Designing a minibinder against a DUF3850 protein

The target is a DUF3850 domain-containing protein from Hyphomicrobiales, possibly just one domain of the full protein. The site spans several strands, their neighbouring loops and a little of a helix, and mixes aromatic, aliphatic and charged side chains.

Target sequence: MGVTHDLKTLPVYFDAVERGEKTFEIRRDDRGFQKGDIVRLGRLHPDGGFCARGGGRTSFFGGAVSLERRISWILTGGQYGLEPGYVILALRPVTEAQP

Starting binder, 75 residues: DLKKIIEKFKEIFKDKIDDNTLIQASHNEKDNHTYALAYNPKKNLLMIATFDKDGDVIKAVSSKPSKELAKALLQ

Structure prediction before any mutation:
């Protein structure tokens, strides 16, 4: 029911989401993303792996600098120039109440 | 590389974007294509482009999204 998807995110896009400047993600729909699901964005490290909480790098998502967003809307590919098999995920802060 | 993809995206859609338009890209390892997206809320324009492994554009589309999609992109 409530599914969480762990996604690798380049620092430039991670930081934009964190600042509230980026409110969507474009991804291959290899996981069956659905409205209401949680995405957990993990901040990639330039030298490989993830940025670790407390500094340095980690290969484990559980130790990564991360943030969560809720999927509020999905555009399925095959329209607006988006290839079939891809989706645009509209993202909202998780702190919004979920019915 | 991502920086080159973003510069090509800006050239393709130069009349439709401004300095405040965020461009994002996602690379698919299986087909080795890069998919890039921008939304300009002032013009209500959604721009999506696909680039091949060499960074050359395969497809580029700009369009006015539906009201429902535009609201979702602005949340």
């Amino acid at each position: 029911m409530g599914v969480t998807h762990d996604l690798k995110t380049l620092p430039v896009y991670f930081d934009a989401v964190e600042r509230g400047e980026k409110t969507f993600e474009i991804r291959r729909d290899d996981r069956g993303f659905q409205k209401g699901d949680i995405v957990r964005l993990g901040r990639l490290h330039p030298d490989g792996g993830f940025c670790a909480r407390g500094g340095g790098r980690t290969s484990f998502f559980g130790g990564a600098v991360s943030l969560e967003r809720r999927i509020s809307w999905i555009l399925t590919g095959g329209q607006y120039g988006l290839e079939p098999g891809y989706v645009i995920l509209a993202l909202r802060p998780v702190t919004e109440a979920q019915p | 590389d991502l920086k080159k993809i973003i510069e090509k995206f800006k050239e393709i859609f130069k009349d439709k974007i401004d300095d405040n338009t965020l461009i994002q890209a996602s690379h698919n390892e299986k087909d080795n294509h890069t998919y890039a997206l921008a939304y300009n809320p002032k013009k209500n324009l959604l721009m999506i482009a696909t680039f091949d492994k060499d960074g050359d554009v395969i497809k580029a589309v700009s369009s006015k999204p539906s009201k429902e999609l535009a609201k979702a992109l602005l949340q």

All structures and binding outcomes here are computational estimates, and none has been measured. Each mutant is built on, and compared with, the parent sequence, meaning the best design so far. Residues belong to the binder unless assigned to the target.

1. Y35 rests against target I26 and Y86, L46 lies on target Y80, and P65 grazes that same ring. Is Y35G+L46K+P65V favourable or unfavourable for binding? Prediction: Unfavourable. The mutant cannot be placed reliably on the target, so there are no new contacts to read. Removing a ring and putting a charge at a hydrophobic contact are both plausible causes. The parent sequence stays.

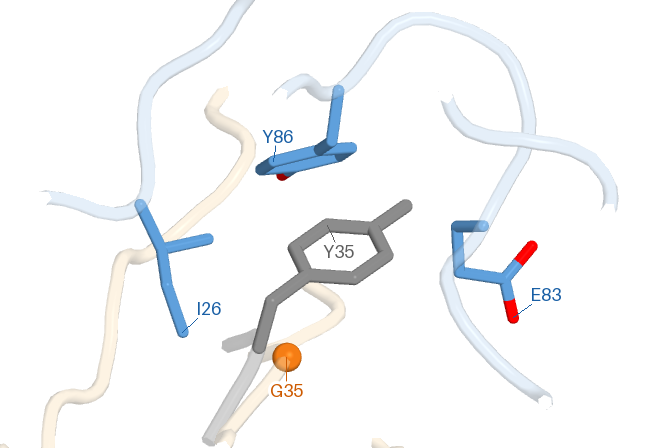
Y35G beside target I26, E83 and Y86, with the old side chain gray, the new one orange and target residues blue. In every panel, a dashed line is a polar contact in that particular model; some don't hold up in repeat predictions, and the text doesn't count them.

2. L2, in the first helix, leans on target Y13. Is the effect of L2E on affinity positive, negative or null? Prediction: Null. Glutamate only brushes the tyrosine, which suggests that the leucine's contact contributes little. The change is not kept.

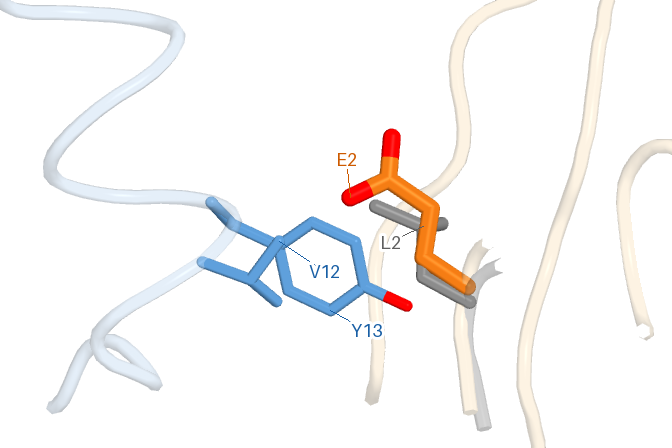
L2E near target V12 and Y13, with the old binder laid onto the new pose.

3. H33, in the second strand, has no lasting contact with the target. Does H33R send binding up or down, or leave it flat? Prediction: Up. Arginine finds no steady partner either, although K30 gains a salt bridge to target D30 and L37 reaches target I26. The benefit may be indirect, since contacts at position 33 do not explain it. H33R joins the parent sequence.

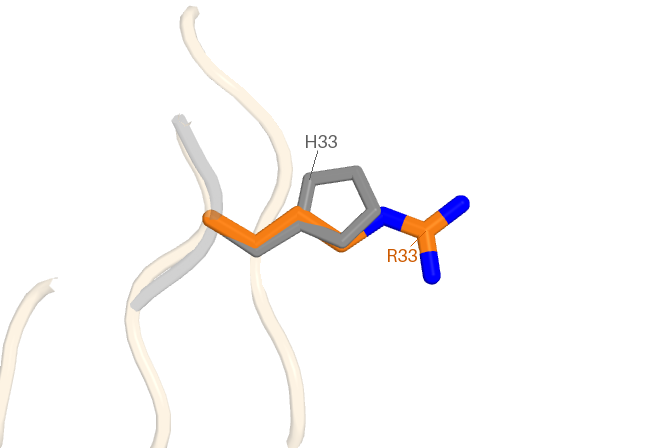
H33R, with the old binder laid onto the new pose and no target residue close enough to draw.

4. L37, also in the second strand, sits against target F24, I26 and I88. Where does L37Y belong: stronger binder, weaker binder or no change? Prediction: Weaker binder. Tyrosine keeps the first two contacts but loses target I88. A rigid ring with a polar tip probably fits this hydrophobic patch less well than leucine, which stays.

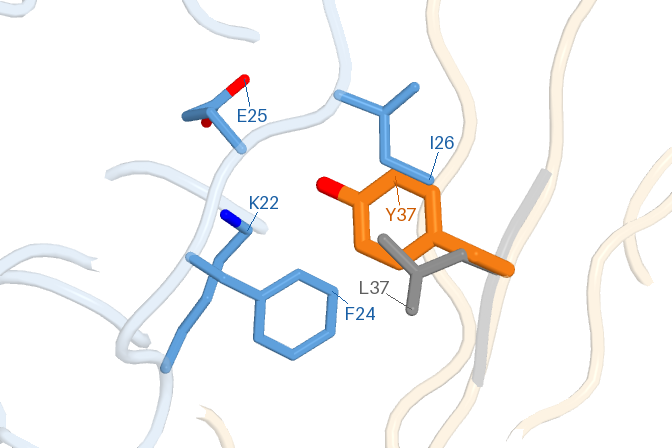
L37Y near target F24 and I26, with the old binder laid onto the new pose.

5. In the current parent sequence, L2 touches target V12 and Y13. Would the binder bind better or worse after L2Y? Prediction: Neither, it should be similar. Tyrosine holds both contacts and adds target A16, while Q24 meets target T23. Extra contact here apparently buys little, and L2 remains.

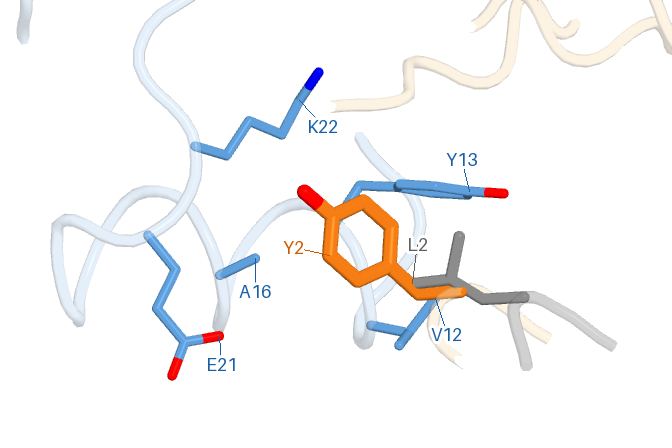
L2Y beside target V12, Y13 and A16.

6. N28, in the first strand, hydrogen-bonds to target Y86. K59, in the fourth, lies on target G81 and forms a salt bridge with target E83. Is N28E+K59R favourable or unfavourable? Prediction: Favourable. E28 bonds instead to the backbone of target R28, and R59 keeps both of lysine's contacts. R33 now also pairs with target E83, though L37 loses target I26. The reworked polar network may explain the gain, but neither change can be credited alone. Both are carried forward.

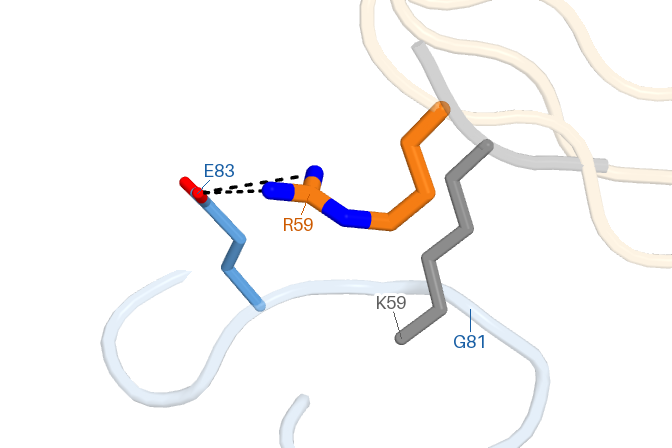
K59R beside target G81 and E83.

7. A72, in the second helix, touches target W73. Is the effect of A72V on affinity positive, negative or null? Prediction: Positive. Valine keeps that contact and also reaches target F24. Its two extra methyl groups probably fill space between the aromatic side chains. A72V enters the parent sequence.

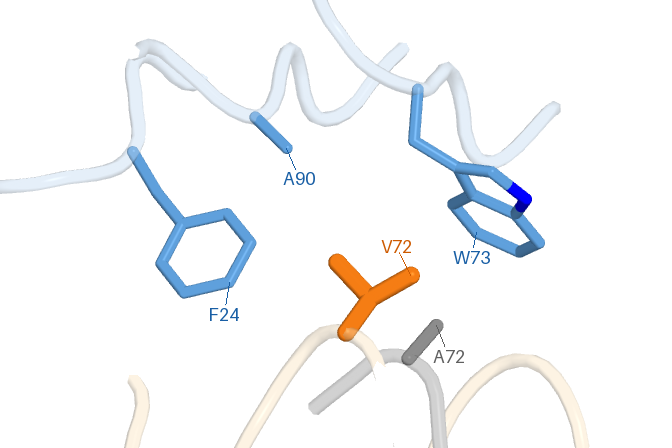
A72V among target F24, W73 and A90.

8. In the first strand, Q24 rests on target K22 and hydrogen-bonds to target T23 and the backbone of target T23 and F24. The backbone of A25 bonds to target K22, and R59 engages target G81 and E83. Is binding up, down or flat with Q24L+A25Y+R59K? Prediction: Down, by a wide margin. L24 touches target K22 and F24 but loses glutamine's hydrogen bonds, Y25 adds target Y13, and K59 keeps arginine's partners. R33 loses its bridge to target E83, and L37 leaves target F24. The new packing seems a poor trade for these losses, and the mutant is dropped.

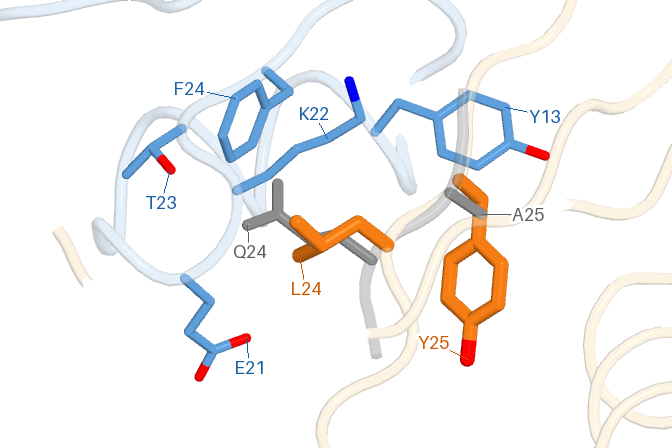
Q24L+A25Y near target Y13, K22, T23 and F24.

9. Y35 contacts target I26 and Y86, L46 in the third strand contacts target Y80, and E68 in the second helix contacts target W73. Does Y35M+L46A+E68L give a stronger binder, a weaker binder or no change? Prediction: Weaker binder. M35 and L68 retain their partners, and D31 gains a salt bridge to target R28, but A46 falls short of target Y80. That gap is a likely cause, though it is not tested alone. Nothing is kept.

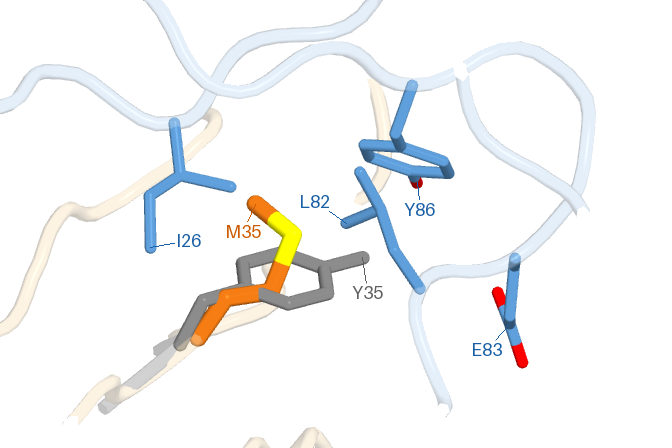
Y35M beside target I26, L82, E83 and Y86.

10. L2 lies against target V12 and Y13, L37 meets target F24, and S63 in the fourth strand skims target Y80. Would binding be better or worse after L2F+L37F+S63E? Prediction: Much worse, apparently. Both phenylalanines keep the leucines' partners, E63 presses on target Y80, and K30 comes near the like charge of target R31. Since position 2 tolerates tyrosine and position 37 does not, F37 is a suspect, as is the cost of shielding E63 from water. The parent sequence stands.

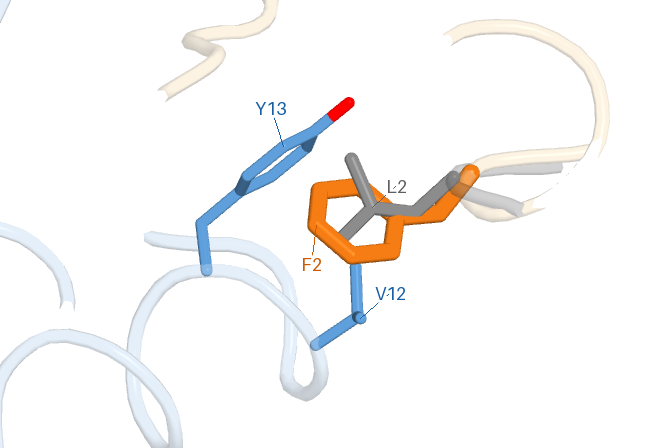
L2F beside target V12 and Y13.

11. S26, in the first strand, hydrogen-bonds to target K22 and both touches target I26 and bonds to its backbone. L46 meets target Y80, and V61 covers target Y80 and G81. Is S26M+L46W+V61F favourable or unfavourable? Prediction: Strongly unfavourable. M26 spreads over target F24, E25 and I26 without serine's hydrogen bonds. W46 adds target I88 and a bond to the backbone of target Y80, and F61 keeps valine's partners. However, A25, I48 and R59 lose contacts with target K22, Y80 and G81, respectively. Three larger side chains probably crowd the interface, and none is retained.

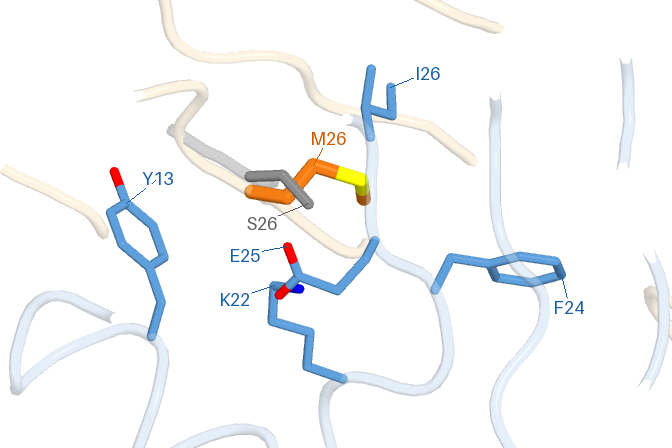
S26M near target K22, F24, E25 and I26.

12. Along the second helix, E68 touches target W73, L69 nestles among target W73, L75 and Y80, and L73 meets target F24. Is the effect of E68Q+L69S+L73D positive, negative or null? Prediction: Negative, and large. Q68 disengages, S69 keeps only target W73, and D73 lies against target W73 and A90. V72 also loses target F24. Replacing two leucines with polar groups likely undoes a hydrophobic cluster, despite new contacts from S63 and P65 to target Y80. The mutant is discarded.

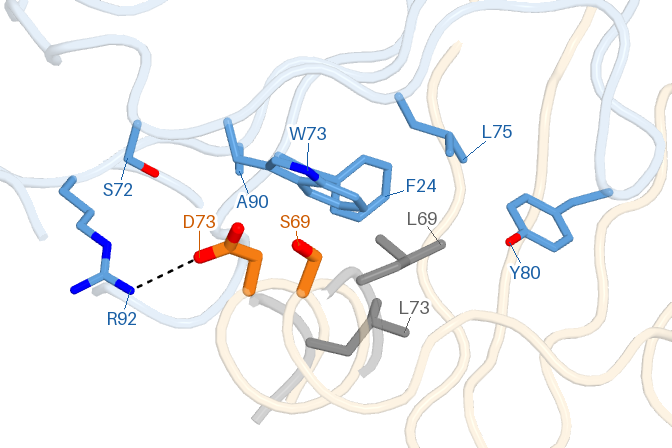
L69S+L73D near target F24, W73, L75, Y80 and A90.

13. L37 touches target F24, while R59 rests on target G81 and pairs with target E83. Is binding up, down or flat with L37M+R59M? Prediction: Down. M37 reaches target F24, I26 and I88, but M59 keeps only target G81. K30 also shifts from target R28 toward target R31, another positive charge. The lost salt bridge may outweigh the wider packing, although methionine could also be a poorer fit at 37. Neither change is kept.

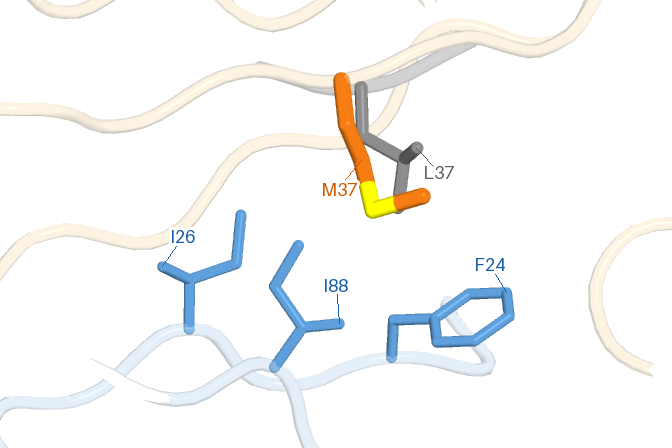
L37M beside target F24, I26 and I88.

14. N20 sits in a loop with no regular partner on the target. Which bin takes N20K: stronger binder, weaker binder or no change? Prediction: No change. Lysine is equally unengaged, which probably explains the result. Elsewhere, Y35 gains target L82 and K30 approaches target R31. N20 stays.

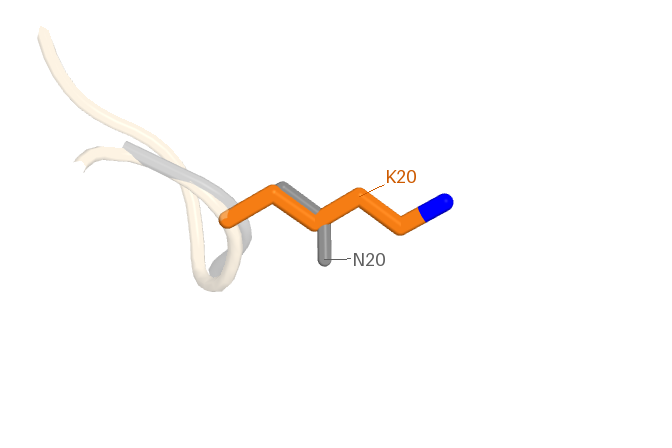
N20K, with no target residue close enough to draw.

15. E7, in the first helix, makes no steady target contact. H27, in the first strand, lies on target L10 and Y13, and T50, in the third, just reaches target G81. Would binding be better or worse after E7A+H27N+T50A? Prediction: Better. N27 keeps histidine's partners, and neither alanine engages the target. The gains appear elsewhere: D31 forms a salt bridge with target R28, and Y35 meets target L82 and bonds to the backbone of target E83. Smaller side chains may let the binder settle more closely, but the responsible change is unknown. All three join the parent sequence.

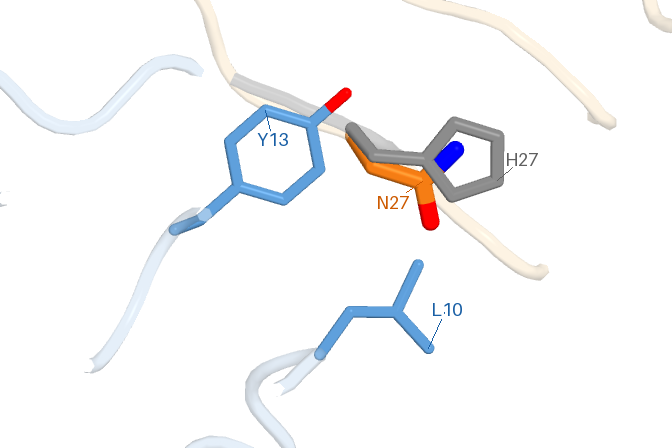
H27N beside target L10 and Y13.

16. V61, in the fourth strand, covers target Y80 and G81. Is V61A favourable or unfavourable? Prediction: Unfavourable. Alanine scarcely reaches either residue, and Y35 loses its packing against target E83. Valine's branched side chain seems to supply the bulk needed to meet this target loop, and it stays.

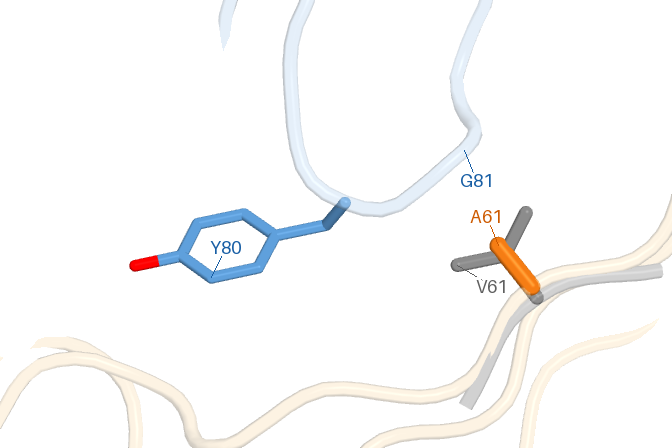
V61A beside target Y80 and G81.

17. N27 touches target L10 and Y13, and V61 touches target Y80 and G81. D31, in a loop, pairs with target R28 and hydrogen-bonds to target Y86. Is the effect of N27L+D31G+V61A positive, negative or null? Prediction: Strongly negative. L27 keeps only target L10, G31 loses both partners, and A61 again makes marginal contact. Q24 loses its hydrogen bonds and lies against target F24, while A25 engages target Y13. The drop exceeds that of V61A alone, suggesting an added cost from the lost polar contacts. The parent sequence is unchanged.

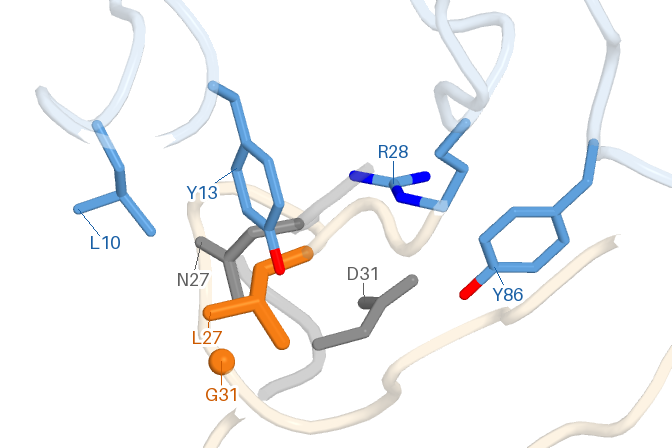
N27L+D31G near target L10, Y13, R28 and Y86.

18. M47, in the third strand, has no persistent target contact. Is binding up, down or flat with M47L? Prediction: Flat. Leucine has none either, though S63 now meets target Y80. Side chains alternate between the faces of a strand, so with L46 and I48 facing the target, this one probably points away. The change is not adopted.

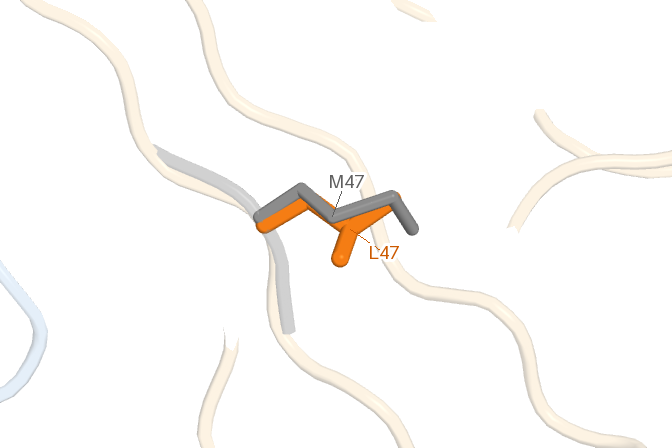
M47L, with no target residue close enough to draw.

The best design is mutant 15, which carries E7A+H27N+N28E+H33R+T50A+K59R+A72V. It is predicted to bind far better than the starting binder, and its interface is modelled with confidence.

Final sequence: DLKKIIAKFKEIFKDKIDDNTLIQASNEEKDNRTYALAYNPKKNLLMIAAFDKDGDVIRAVSSKPSKELAKVLLQ

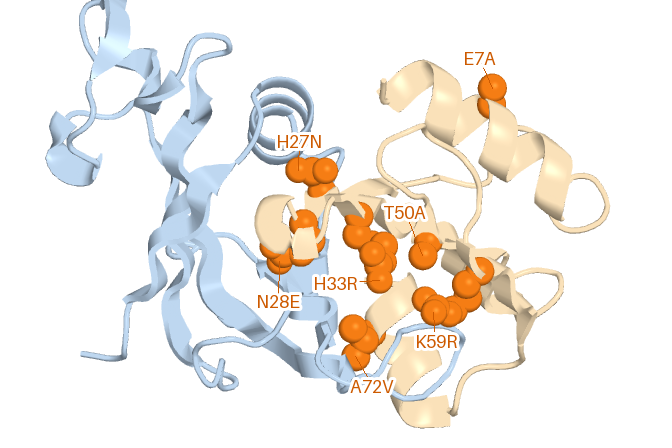
The final complex, with the target pale blue, the binder pale orange and side chains that differ from the start as orange spheres.

What, then, does this target want? The predictions favour medium-sized aliphatic side chains on its hydrophobic surface: L37 on target F24, I26 and I88; L46, I48 and V61 around target Y80; and L69, V72 and L73 across target F24, W73 and L75. Valine does better than alanine at both 61 and 72, and leucine better than tyrosine at 37.

Around that core, they favour polar partners, though this evidence comes mostly from combined changes. Q24, S26 and E28 hydrogen-bond to the target backbone, as does Y35, whose ring also lies on target I26 and Y86. D31 pairs with target R28, and R33 and R59 with target E83. Positions 2, 20 and 47 appear indifferent to the single changes tried. The predictions argue against forcing large rings into the core, shrinking or charging its aliphatic side chains, and trading hydrogen bonds or salt bridges for extra hydrophobic contact.